Client: The target is the alkylated DNA nucleotide flippase Atl1 from Microbacteriaceae: MAAIPSDDFVSRVLDVVGSIPEGRVMTYGDVAAAFGSRAARAVGQVMSHYGHDQPWWRVIRASGHPPVDHEPEALQHYRAEATPLKWSNDAFRVDLARARYVPGG

The starting nanobody is: QVQLQESGGGLVQAGGSLRLSCAASERISSFNVMGWYRQAPGKEREFVATIYRDGITRYADSVKGRFTISRDNAKNTVYLQMNSLKPEDTAVYYCAAARTPGYGGMDYWGQGTQVTVSS

Consultant: The structures and binding outcomes here are all computed predictions, with no experiment behind them.

Client: Numbering sequentially along each chain, what does the binder change P101Y do?

Consultant: Predicted binding is reduced. P101 in CDR3 rests against target H49, and with tyrosine there is no reliable placement of the binder. The loop may need proline's rigidity or compactness. The starting design remains the reference, our best so far.

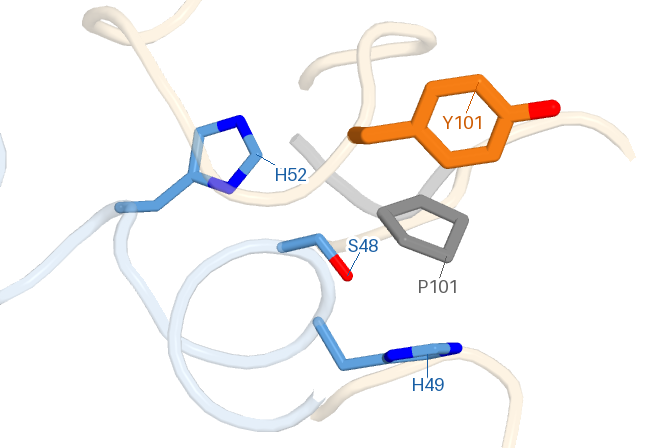
P101Y near target S48, H49 and H52, with the old side chain gray, the new one orange and target residues blue. In every panel, a dashed line is a polar contact in that particular model; the text goes by what most predictions agree on, which may be fewer bonds.

Client: What about I56Y in CDR2?

Consultant: It is predicted to bind more weakly. Tyrosine keeps isoleucine's contact with target Y50 and reaches target V10, but the backbone of binder G104 loses its hydrogen bond to target H52. The extra bulk may shift the binder.

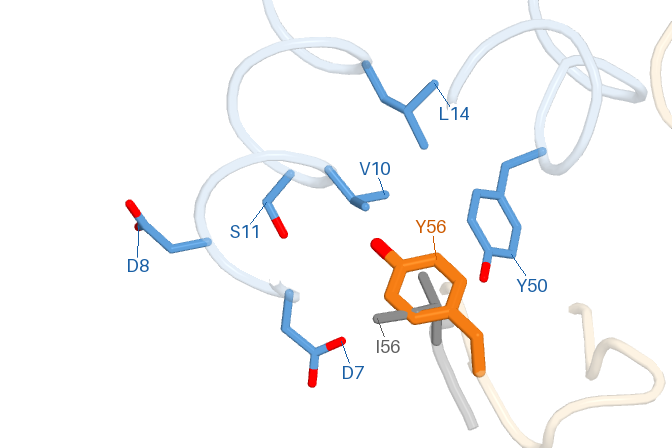
I56Y with target V10, L14 and Y50.

Client: And N32H in CDR1?

Consultant: Predicted binding is improved, and this becomes the reference. Histidine keeps asparagine's hydrogen bond to the backbone of target H49 and also packs against that residue. Binder M106 gains contact with target H52, while binder D54 stops packing against target Y50. A ring that both bonds and packs probably suits this spot.

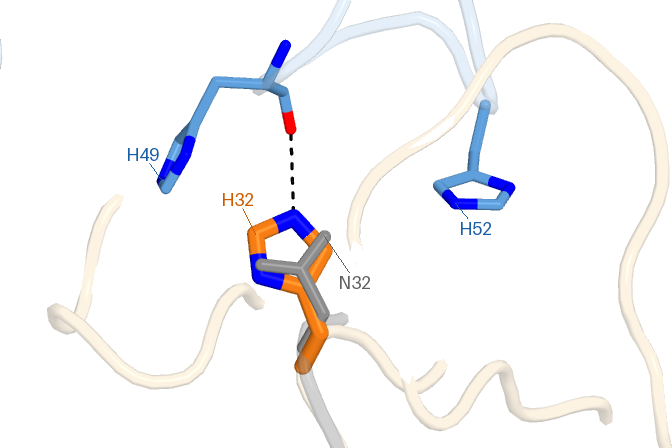
N32H beside target H49 and H52.

Client: With H32 in place, how does R58Y fare?

Consultant: Predicted binding is greatly reduced. R58 in CDR2 lies against target L14 and D53, and the variant has no dependable pose. Tyrosine removes a flexible, positive side chain from beside an acidic one, which plausibly explains the loss.

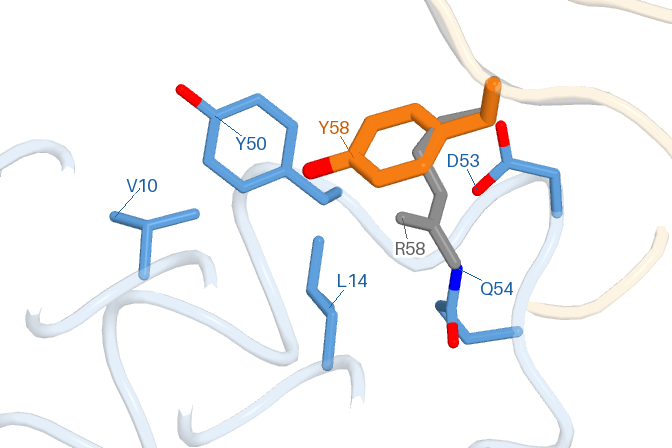
R58Y laid onto the reference pose, near target L14, Y50 and D53.

Client: What happens with T100P+G102Q?

Consultant: The pair is predicted to bind more weakly. Both CDR3 positions lose backbone hydrogen bonds, 100 to target H52 and 102 to target S48. Binder Y52, A98 and Y103 also lose some packing, and new contacts from framework E44 do not compensate. Adding proline or removing glycine could distort the loop, but this round cannot separate them.

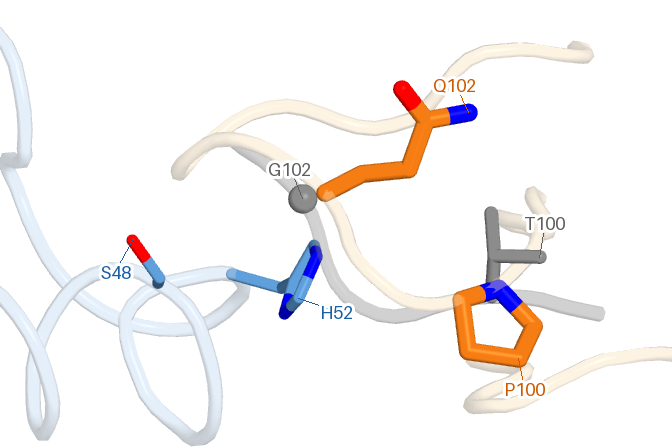
T100P+G102Q with target S48 and H52.

Client: How about H32V+Y103M?

Consultant: Predicted binding is sharply reduced. In the reference, binder H32 bonds to target H49, and Y103 nestles among target M47, S48, W56, P67 and H70. The variant cannot be placed with confidence. Valine has no hydrogen-bonding side chain and methionine no ring, so either could be responsible.

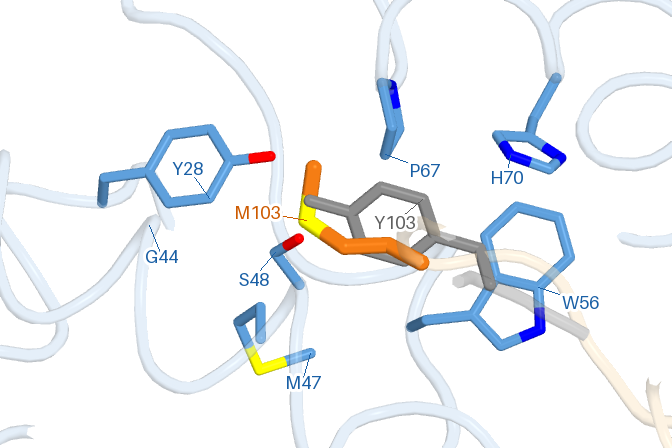
Y103M among target M47, S48, W56, P67 and H70.

Client: And H32N+V33A?

Consultant: This is predicted to bind far more weakly. These CDR1 residues cover target H49 and H52 in the reference, and no convincing pose remains. The variant differs from the starting design only by V33A, which suggests that valine's bulk against target H52 matters.

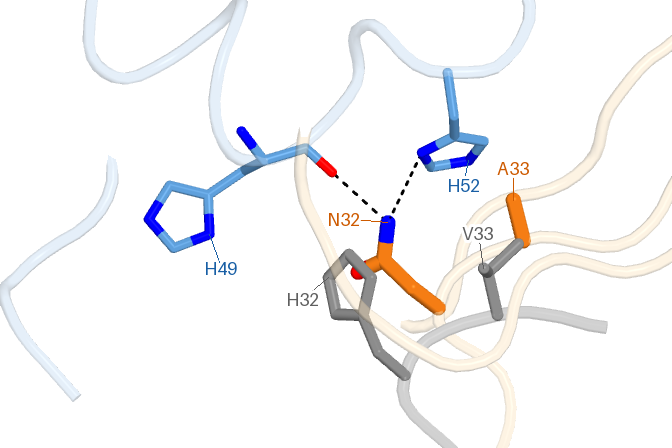
H32N+V33A beside target H49 and H52.

Client: What does T100R+Y103Q give?

Consultant: It is predicted to bind much more tightly and becomes the reference. Where tyrosine only packed, Q103 hydrogen-bonds to target Y28 and the backbones of target W56 and V59, while packing against target Y28, M47 and P67. Its amide seems to satisfy polar groups in this pocket.

R100 only grazes target H52, losing threonine's backbone bond. Binder G102 gains a bond to target S48, and CDR2 gives up some contacts. Glutamine looks the likelier contributor, though the changes come together.

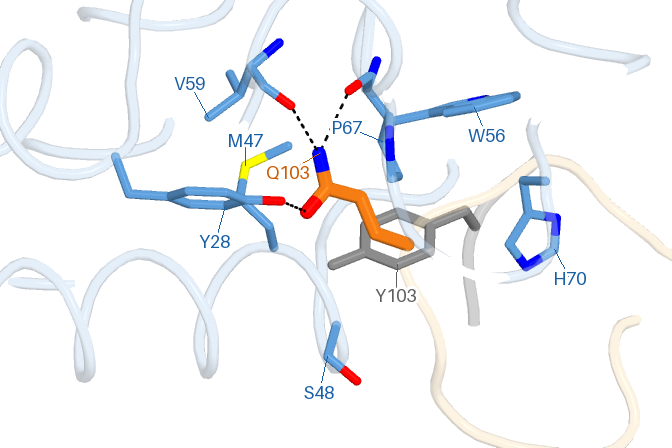
Y103Q among target Y28, M47, W56, V59 and P67.

Client: Carrying both forward, what about T50K+G105Y?

Consultant: Predicted binding is greatly reduced. Binder T50 hydrogen-bonds to target D53, and binder G105 just brushes target H52, W56, H70 and E73. The variant finds no reliable pose. Lysine might seem a good partner for aspartate, but either new side chain may simply lack room.

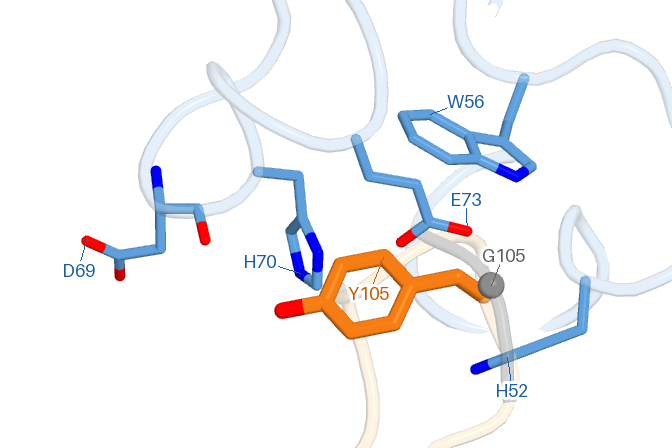
G105Y laid onto the reference pose, near target H52, W56, H70 and E73.

Client: What if H32N is made alone in this reference?

Consultant: That design is predicted to bind much more weakly. Asparagine keeps the bond to the backbone of target H49 but loses the packing, and gains at binder D54 and Q103 do not offset it. This isolates position 32 and supports the value of histidine's ring.

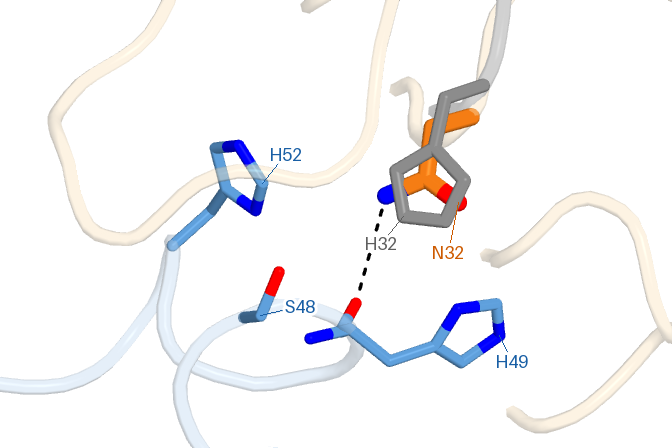
H32N with target S48, H49 and H52.

Client: How does T50K+G105H do?

Consultant: Predicted binding is again strongly reduced. With no trustworthy pose, what replaces binder T50's bond to target D53 is unknown. Both lysine variants also put a ring at binder position 105, so neither shows what lysine does alone.

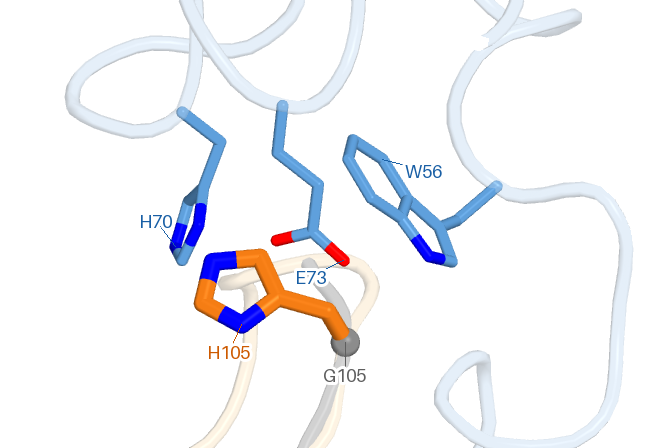
G105H laid onto the reference pose, near target W56, H70 and E73.

Client: And G105A by itself?

Consultant: It is predicted to bind far more weakly. Alanine presses against target W56 and H70, which glycine only skims, and framework E44 picks up target H77 and A80. Added contacts do not explain a loss. The loop may need glycine's small size or backbone freedom, which would also fit the tyrosine and histidine variants.

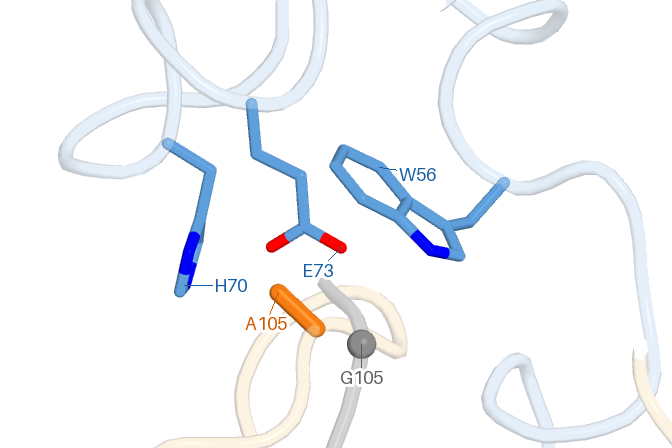
G105A beside target W56, H70 and E73.

Client: What does R100S do?

Consultant: Predicted binding is essentially unchanged, and the reference keeps R100. Serine, like arginine, hardly reaches target H52. Arginine's length and charge appear dispensable, which points further toward Q103 as the source of the earlier gain.

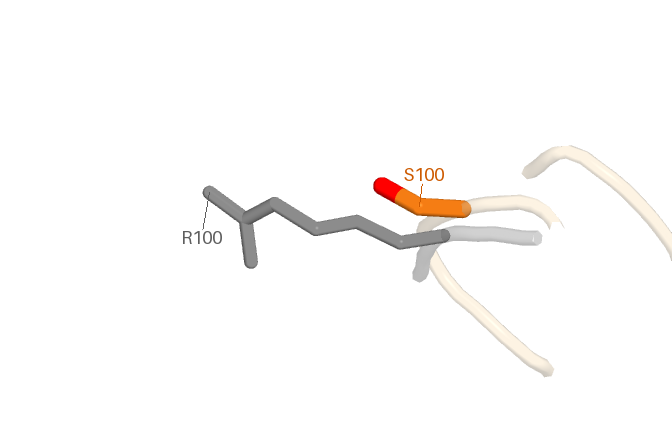
R100S, with no target residue close enough to be drawn.

Client: What about Y52L in the binder's CDR2?

Consultant: Predicted binding is reduced. The tyrosine packs against target Y50 and hydrogen-bonds to its backbone and to target D53. Leucine touches target H49 and Y50 but makes neither bond, and binder I56 loses contact with target Y50. Hydrophobic contact alone seems insufficient here.

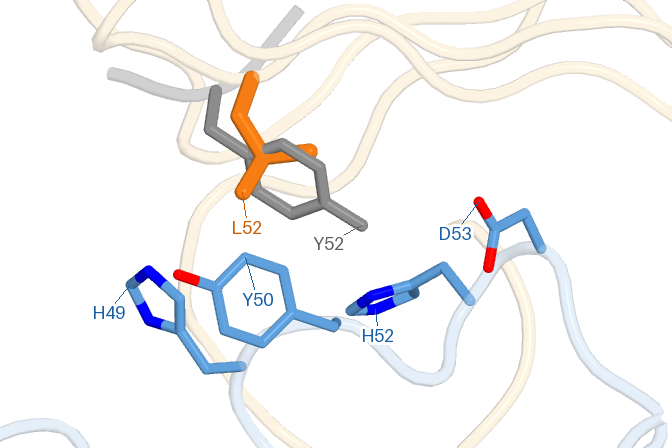
Y52L with target H49, Y50, H52 and D53.

Client: How does A98Q+G102D fare?

Consultant: This pair is predicted to bind more weakly. Q98 adds a hydrogen bond to target H52, which alanine only packed against. D102 keeps one of glycine's backbone bonds to target S48 and engages target H70. However, binder T50 and Y52 both lose their bonds to target D53, so the CDR3 gains may come at CDR2's expense.

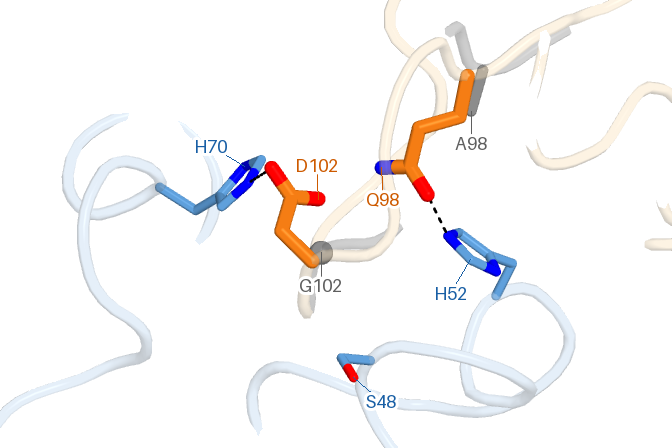
A98Q+G102D with target S48, H52 and H70.

Client: And G104T?

Consultant: Predicted binding is about the same, so the reference stands. Glycine lightly touches target H52, W56 and H70, whereas threonine bonds to and packs against that H70. The position tolerates a small polar side chain, but the extra contacts bring no clear benefit.

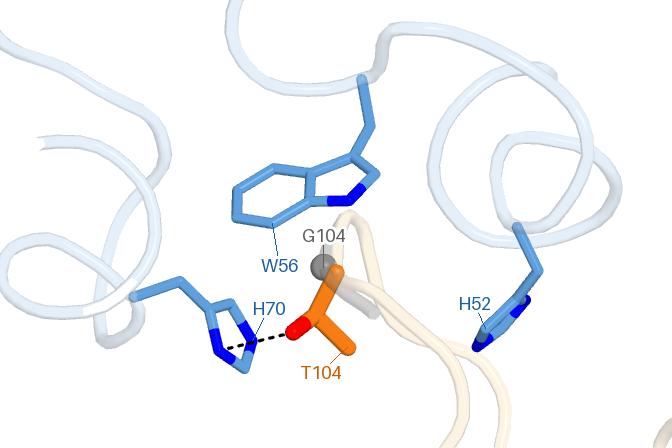
G104T near target H52, W56 and H70.

Client: Which design ranks highest overall?

Consultant: The one carrying N32H+T100R+Y103Q. It is predicted to bind much more tightly than the start, with moderate confidence in its modelled interface: QVQLQESGGGLVQAGGSLRLSCAASERISSFHVMGWYRQAPGKEREFVATIYRDGITRYADSVKGRFTISRDNAKNTVYLQMNSLKPEDTAVYYCAAARRPGQGGMDYWGQGTQVTVSS

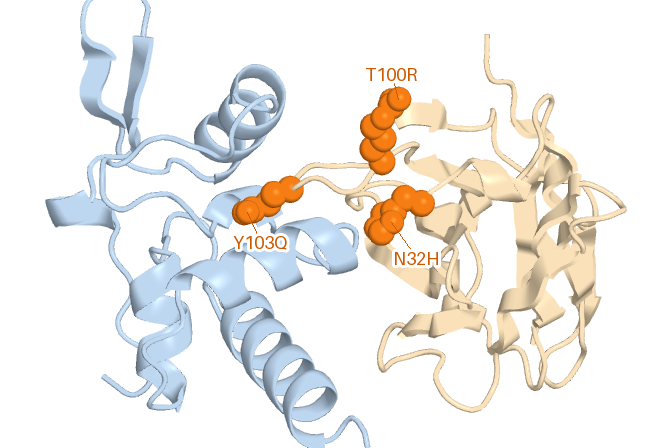
The final complex, with the target pale blue, the binder pale orange and the side chains of N32H+T100R+Y103Q as orange spheres.

Client: So what does this target want from a binder?

Consultant: The predictions favor side chains that both pack and hydrogen-bond around the target's M47 to D53 stretch. That means histidine at binder position 32 against target H49, tyrosine at 52 bridging target Y50 and D53, and probably glutamine at 103 reaching target Y28 and the nearby backbone. Binder T50 and R58 give target D53 a hydrogen bond and a salt bridge, while binder V33, A98 and M106 offer nonpolar surfaces to target H52.

They also favor keeping binder P101 and G105, and possibly G102, whereas 100 accepts serine and 104 threonine. They disfavor tyrosine at binder positions 56, 58 and 101, even a methyl group at 105, and new contacts that cost the hydrogen bonds to target D53.